Researcher: A phenylalanine on a strand, with helices alongside, marks this site on small nuclear ribonucleoprotein polypeptide A. The binder is a 115-residue nanobody.

Target sequence: MAVQDARPNHTIYINNLNEKIKKDELKKSLYAIFSQFGQILDILVSRSLKMRGQAFVIFKEISSATNALRSMQGFPFYDKPMVNSPQKKKGIG

Starting nanobody: QLQLVESGGGLVQAGGSMRLSCAASRNIANDGVGWHRQAPGKQRELVAKIVYEKPDYADSVKGRFTISRDNTKNTVYLQMNSLKVEDTAVYYCAALSQSEIKLYWGQGTQVTVSS

This is the structural model for those sequences.
């Protein structure tokens, strides 16, 4: 049985992204890579101090998100390895 | 731009071994590389990858499959041992080009494991 962070989720949380990349460029590049794993509903990027270097990729299907998370884990993206995990904190304030 | 061509697939009996090769049309030493597979009626799934010379494997193949690459030949390998019927799939080579920010796929090679 998987530990808590192995739970299925429609949304992938991505960390360690290159903070020098403009928001629109980052969204386009993430879409180009991640859309190959399934239909994407949205990609959320903020350049705020709290959220820079981070993104959320929301898939229609949980199976697409699970496959994408594992497939892209650690791959270099704009010179930095992606750090991917399921979005864990839905509903926790 | 990058072309990936898989070879080495075919028919093999359960318990057997097979080695897949993926030839790249240019140097891929700085790219993330991996193998995925797609069984009939299933989604394509990660089998193995190498990132920064560190291999990583799907749980279902650990201890049986070994990914490697030879950067002087621009080739990625997947050594598959102790094959099971469940390993039957089309196997795809993949490379993430860091310079282009683009994920490339090969055309795939069929692996069929008979009991």

How do they meet?

Modeller: Structures and binding effects alike are computed here, not measured. Numbering runs sequentially along each chain, not by an antibody scheme. The nanobody's CDR2 and CDR3 loops meet over that phenylalanine, target F75, while its framework rests against the target's helices.

Researcher: The first trial mutates the nanobody with G32K+L96G+I101T+K102A. G32 grazes target F75, L96 packs against it, I101 meets target F77 and Y78, and K102 brushes target I33. How is binding affected?

Modeller: Negatively, by prediction, so the starting sequence remains the working design. No reliable bound arrangement emerges. Removing two hydrophobic contact residues could explain that, but the four mutations cannot be separated.

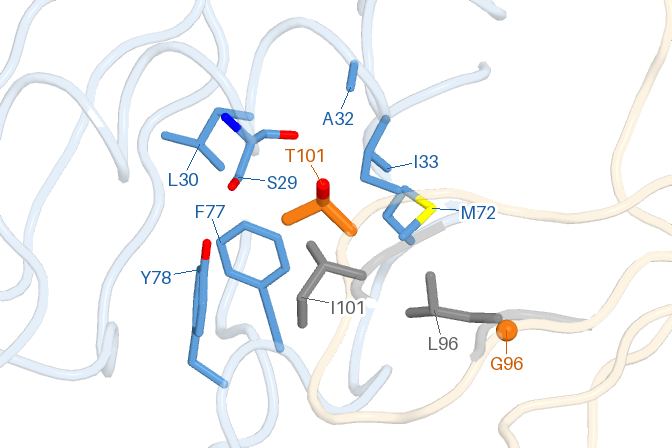
I101T and L96G overlaid on the earlier pose near target I33, F77 and Y78, with old side chains gray, new ones orange and target residues blue. Each close-up shows one of several predicted models, with close polar atoms joined by dashes; the description keeps to bonds found in a majority of the models.

Researcher: What's the likely effect of L96F alone? That CDR3 leucine rests on target F75.

Modeller: A predicted gain in binding, and it enters the working design. F96 still meets target F75 and also reaches I33 and M72. The larger ring probably fills a hydrophobic hollow between the target's helices and strand.

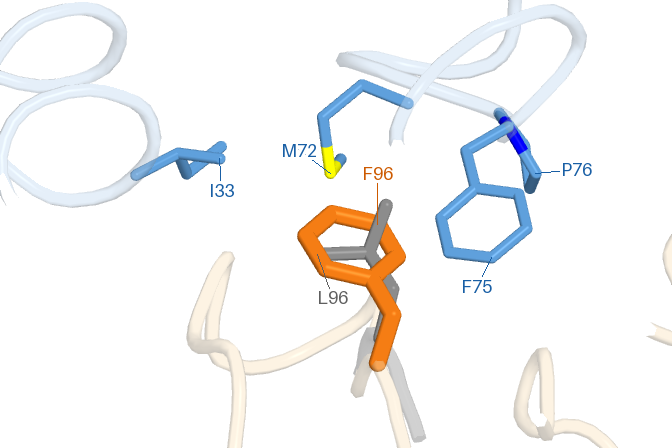
L96F beside target I33, M72, F75 and P76.

Researcher: Also in CDR3, L103 lies against target Q36 and F37. Should L103I go into the affinity-maturation round?

Modeller: Yes; it is predicted to boost binding and is carried forward. I103 keeps both partners and adds target I33. Isoleucine is the same size as leucine but branches nearer the backbone, so shape seems to be what suits this helix.

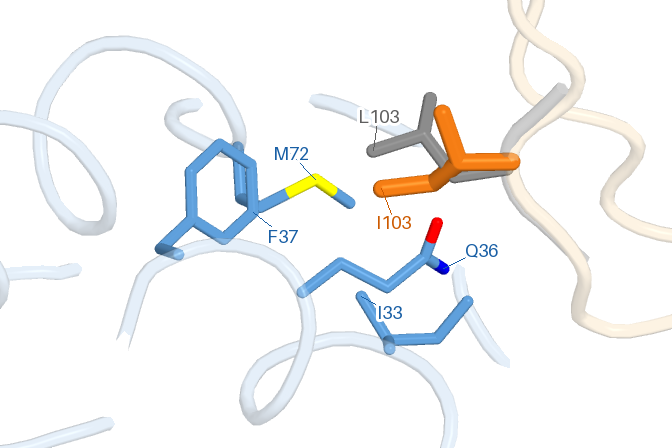
L103I beside target I33, Q36, F37 and M72.

Researcher: F96 now touches target I33, M72 and F75. True or false: F96W strengthens binding.

Modeller: False; modelled binding gets weaker, and F96 stays. Tryptophan retains target I33 and F75 and hydrogen-bonds to the backbone of P76, but loses M72. The new bond apparently cannot make up for a poorer fit of the bulkier ring.

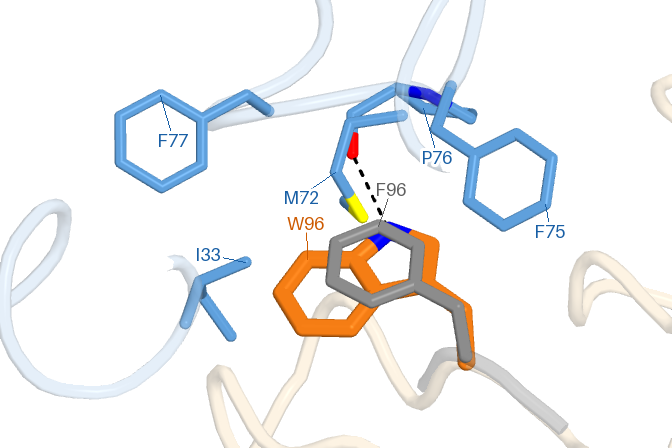
F96W among target I33, M72, F75 and P76.

Researcher: In CDR2, Y57 hydrogen-bonds through its backbone to target R70. How is binding affected by Y57Q?

Modeller: It isn't, really, in the prediction, and the working design keeps Y57. Glutamine only skims target R70, which suggests that neither the ring nor that bond contributes much.

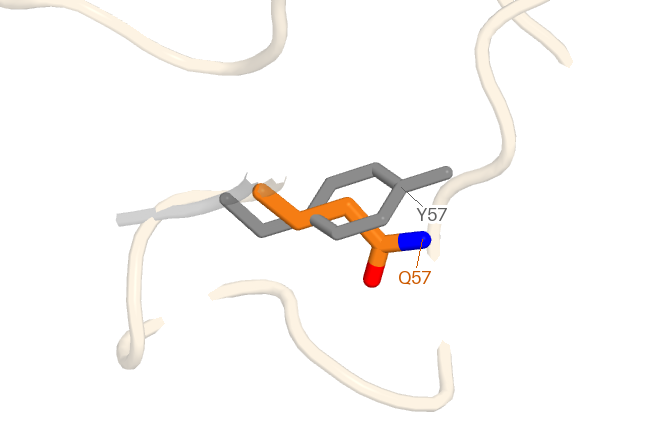
Y57Q, with no target residue near enough to draw.

Researcher: G32, in CDR1, just reaches target F75. What's the likely effect of G32Y?

Modeller: A large predicted loss, so glycine stays. The variant has no dependable pose from which to read contacts. Tyrosine may be too big for the space, or the loop may need glycine's backbone freedom.

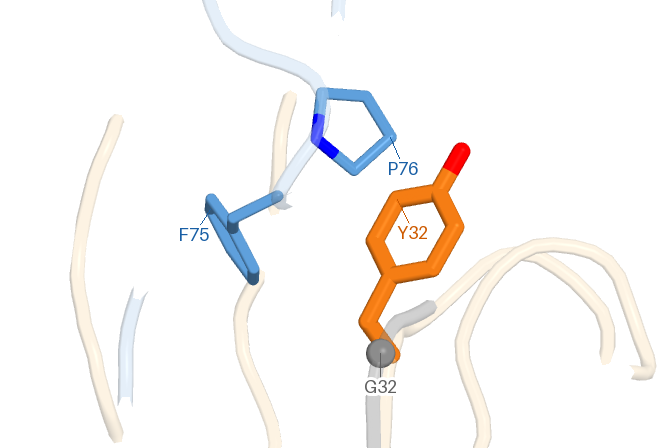
G32Y near target F75 and P76.

Researcher: Should F96G go into the maturation round? It removes the ring that meets target I33, M72 and F75.

Modeller: No; it is predicted to undermine binding severely, and no convincing complex forms. Glycine presumably leaves the hydrophobic hollow empty and may loosen CDR3 as well. F96 remains.

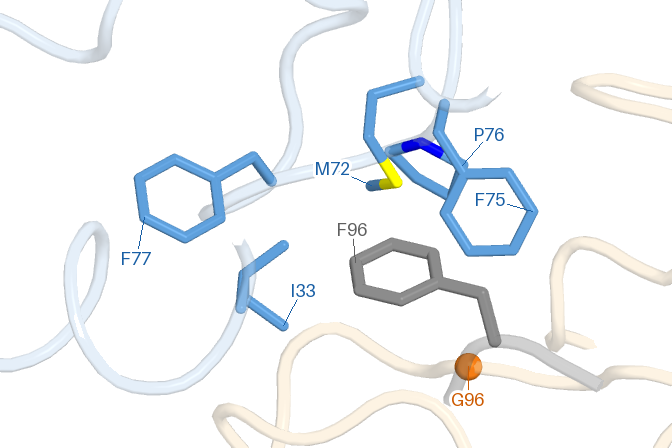
F96G beside target I33, M72 and F75.

Researcher: In CDR1, D31 has no lasting target contact and V33 lightly touches target F75. True or false: D31L+V33L strengthens binding.

Modeller: True, predicted binding improves, and both join the working design. The nanobody's L31 still makes no steady contact and its L33 still only grazes target F75. The contacts don't explain the gain, and neither mutation can be credited alone.

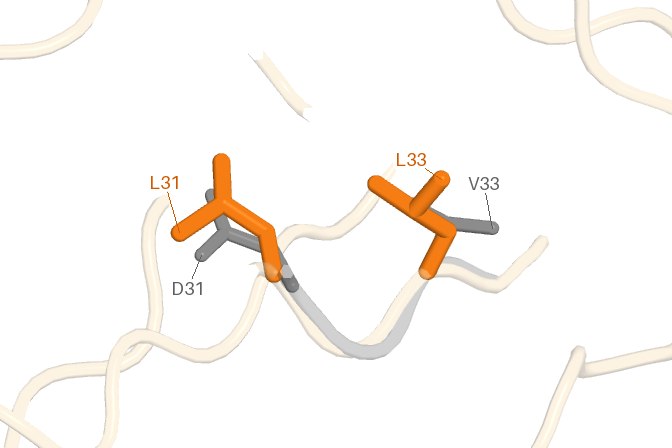
D31L+V33L, with no target residue close enough to show.

Researcher: Q98 in CDR3 now packs against target P76 and hydrogen-bonds to the backbone of Y78 and D79. How is binding affected by Q98Y?

Modeller: Negatively, in the model, so Q98 stays. Tyrosine lies on target F75 and P76, but the hydrogen bonds vanish, and the nanobody's I101 loses target S29. This stretch of target backbone seems better served by an amide than by extra aromatic packing.

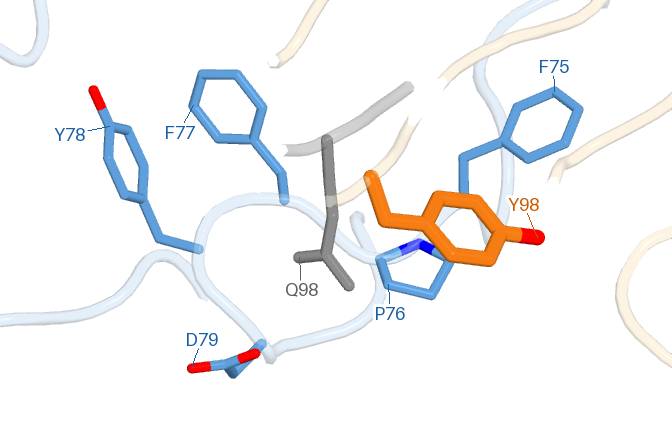
Q98Y beside target F75, P76, Y78 and D79.

Researcher: The next trial is Y52W+D56P+Y57A+Q98G. Y52 brushes target G74, P76 and P81. D56 forms a salt bridge with target R70, which Y57's backbone also binds, and Q98 holds target P76, Y78 and D79. What's the likely effect?

Modeller: A large loss in predicted binding, with no trustworthy pose, so none is kept. Losing the salt bridge and glutamine's hydrogen bonds could contribute, as could a proline distorting CDR2, but their shares are unknown.

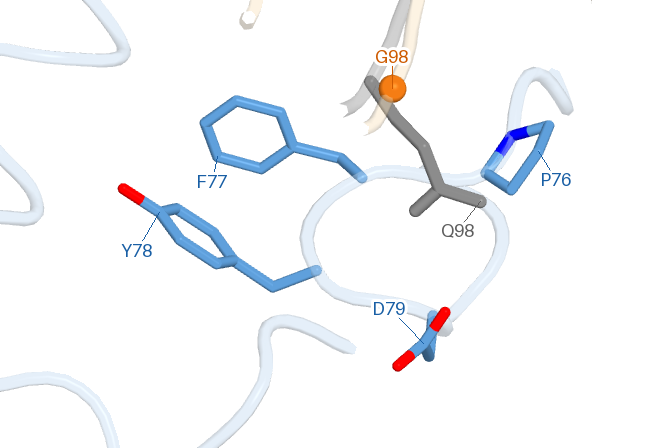
Q98G overlaid on the earlier pose near target P76, F77, Y78 and D79.

Researcher: Should L33I+D56I+Y57I+I103T go forward? The nanobody's L33 skims target F75, D56 and Y57 engage target R70, and I103 currently rests on target Q36 and F37.

Modeller: No; computed binding is far weaker, and the nanobody cannot be placed with confidence. Threonine brings a hydroxyl to a largely hydrophobic patch, and isoleucine cannot replace aspartate's charge. Either may matter, though this trial isolates neither.

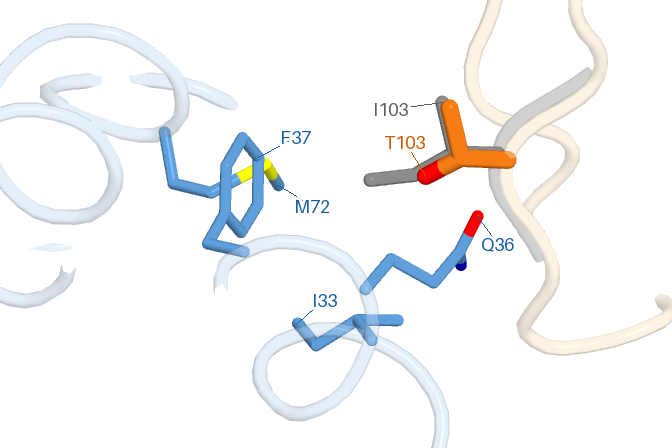
I103T overlaid on the earlier pose near target I33, Q36 and F37.

Researcher: F96L restores the original leucine where the ring contacts target I33, M72 and F75. True or false: it strengthens binding.

Modeller: False; predicted binding gets much weaker, so F96 is retained. Leucine touches target M72 and F75 but misses I33, and a new contact between the nanobody's V51 and target P76 doesn't compensate. Spanning the whole hollow appears to matter.

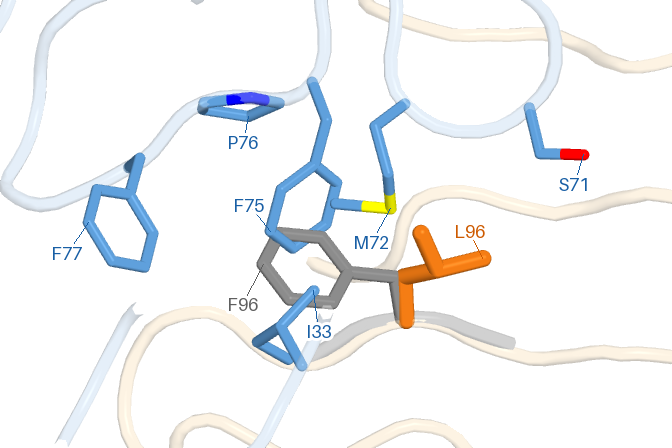
F96L among target I33, M72 and F75.

Researcher: How is binding affected by G32N, a smaller substitution than tyrosine for the glycine that grazes target F75?

Modeller: Very negatively, by prediction, and G32 stays. Asparagine packs against target F75 and P76, but the nanobody's Q98 loses its hydrogen bond to the backbone of target Y78. Even a modest side chain may crowd this spot and disturb a neighbor, so added contact need not help.

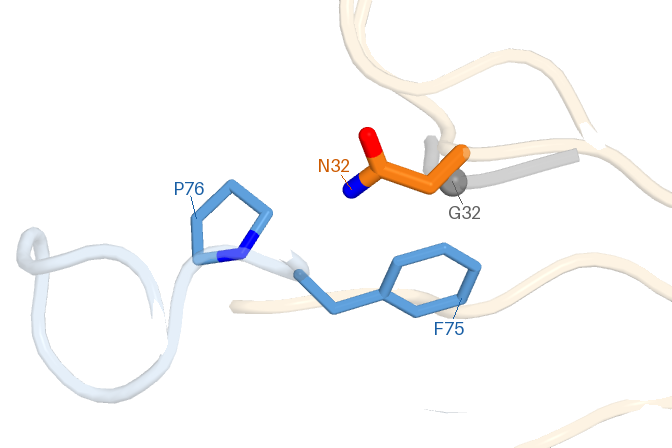
G32N next to target F75 and P76.

Researcher: What's the likely effect of I103V, shortening the side chain that lies on target Q36 and F37?

Modeller: A large predicted loss, so I103 remains. Valine keeps target Q36 but no longer reaches F37. Taken with the leucine result, this suggests the position needs both isoleucine's branching and its length.

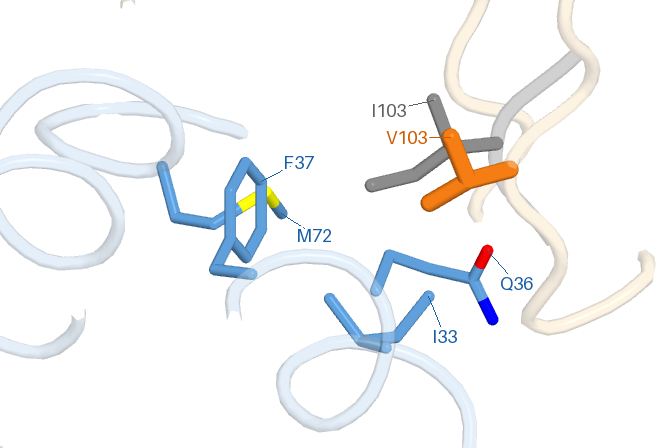
I103V beside target I33, Q36 and F37.

Researcher: I101 in CDR3 touches target S29, I33, F77 and Y78. Should I101L go into the maturation round?

Modeller: No; it is expected to weaken binding sharply. Leucine holds target F77 and Y78 but lets go of S29 and I33 on the helix. Isoleucine's shape probably lets it bridge the two surfaces in a way that equal size and greasiness cannot.

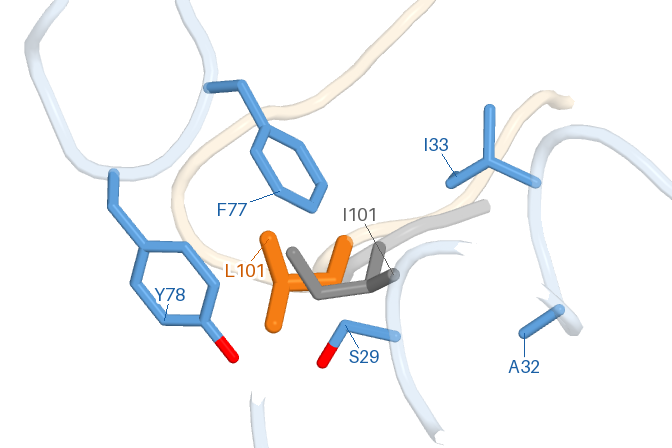
I101L among target S29, I33, F77 and Y78.

Researcher: A58 in CDR2 makes only glancing contact with target R70. True or false: A58G strengthens binding.

Modeller: False; computed binding is essentially unchanged, and the working design keeps A58. Glycine has the same faint contact, so the methyl group seems to do little at this edge.

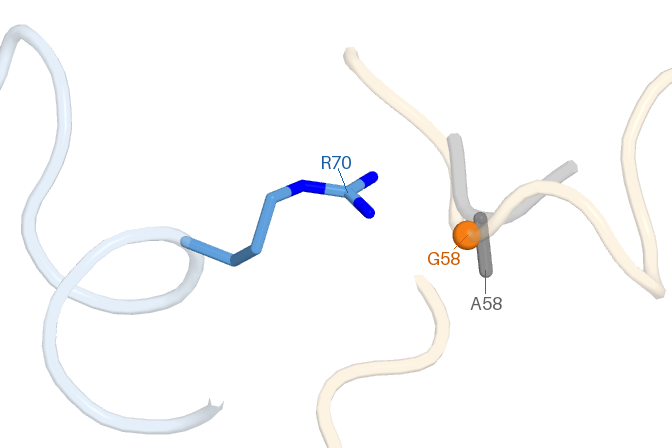
A58G near target R70.

Researcher: Now take A29V+V51F+Y52N+Y57R. The nanobody's A29 has no steady contact, V51 sits on target G74 and F75, Y52 skims target G74, P76 and P81, and Y57's backbone bonds to target R70. How is binding affected?

Modeller: Positively, in the prediction, and all four are carried forward. F51 packs against target F75 and P76, while V29, N52 and R57 make no lasting contact. The nanobody's L46 and K49 both gain target S71, though K49 loses its bond to the backbone of target R70. Aromatic packing by F51 is a plausible cause, but no variant tests it alone.

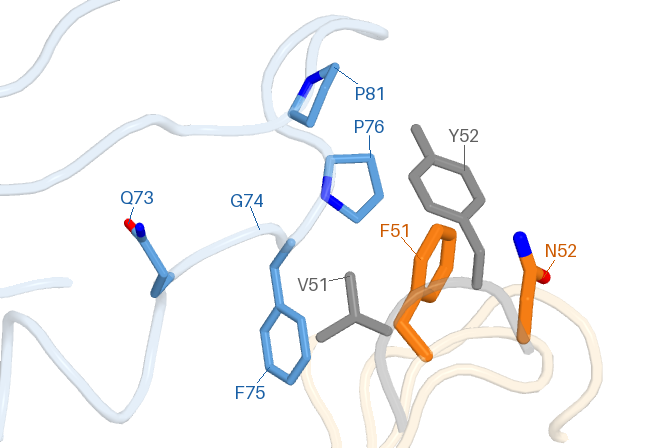
V51F and Y52N near target G74, F75, P76 and P81.

Researcher: K49 lies along target S71, Q73 and F75 and hydrogen-bonds to the backbone of Q73, while F96 meets target I33, M72 and F75. What's the likely effect of K49L+F96Y?

Modeller: A large loss in modelled binding, with no settled pose, so neither is adopted. Leucine cannot make lysine's hydrogen bond, and tyrosine may push a hydroxyl into the hydrophobic hollow. Either or both could be responsible.

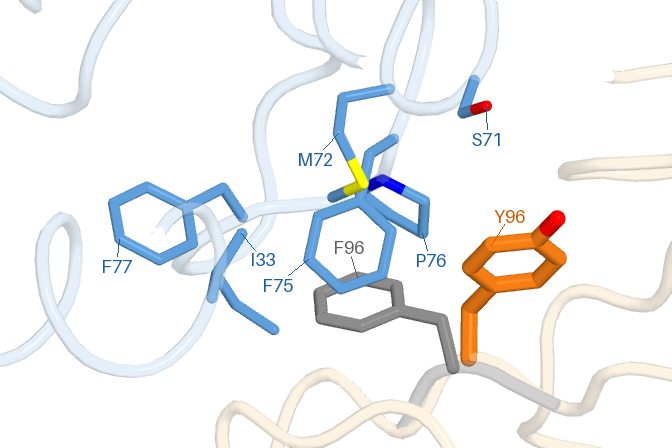
F96Y beside target I33, S71, M72 and F75.

Researcher: Should F96G go forward on the present working design, where the ring still touches target I33, M72 and F75?

Modeller: No; predicted binding again falls steeply, and no reliable complex emerges. The mutations gained in CDR1 and CDR2 apparently cannot stand in for that ring.

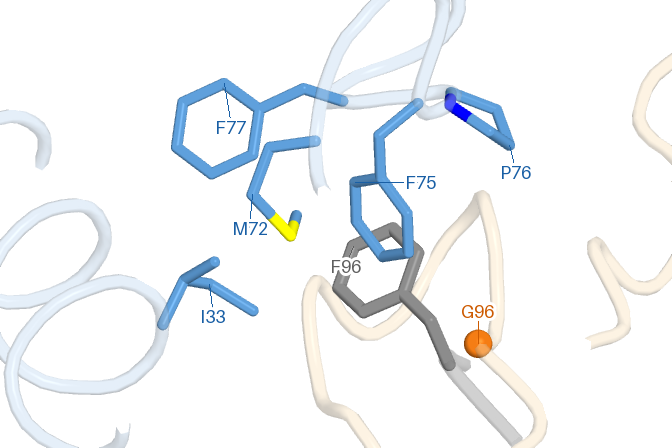
F96G near target I33, M72, F75 and F77.

Researcher: Which design comes out best overall?

Modeller: The one carrying A29V+D31L+V33L+V51F+Y52N+Y57R+L96F+L103I. It is predicted to bind far better than the start, with a confidently modelled interface.

Its sequence is: QLQLVESGGGLVQAGGSMRLSCAASRNIVNLGLGWHRQAPGKQRELVAKIFNEKPDRADSVKGRFTISRDNTKNTVYLQMNSLKVEDTAVYYCAAFSQSEIKIYWGQGTQVTVSS

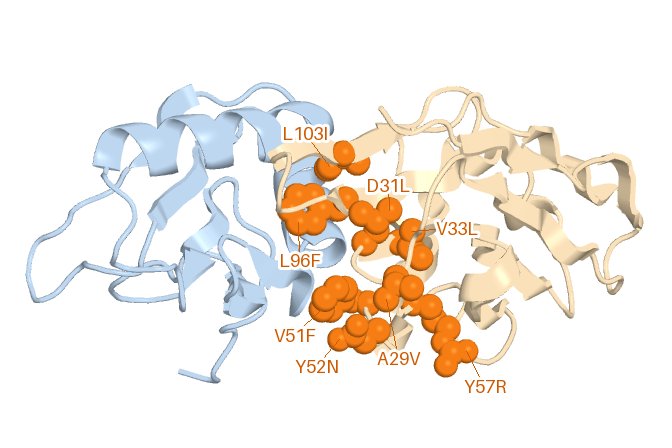
The final complex, with the target pale blue, the nanobody pale orange and side chains that differ from the start as orange spheres.

Researcher: What does this target want from a binder?

Modeller: The predictions favor closely fitted hydrophobic side chains from CDR3. Phenylalanine at 96 spans target I33, M72 and F75. Isoleucine at 101 links the target's helix to F77 and Y78, and isoleucine at 103 covers target I33, Q36 and F37. Beside them, glutamine is favored at 98 for bonding to the backbone of target Y78 and D79.

The nanobody's K49 and F51 also flank target F75, and its framework residues Q43, R44, L46 and W105 hydrogen-bond to the target's helices, although none of these is tested singly. Binder positions 57 and 58 look more tolerant.

The predictions argue against replacing the binder's G32, making 96 smaller or bulkier, trading the amide at 98 for a ring, or treating leucine and valine as equivalent to the isoleucines of CDR3.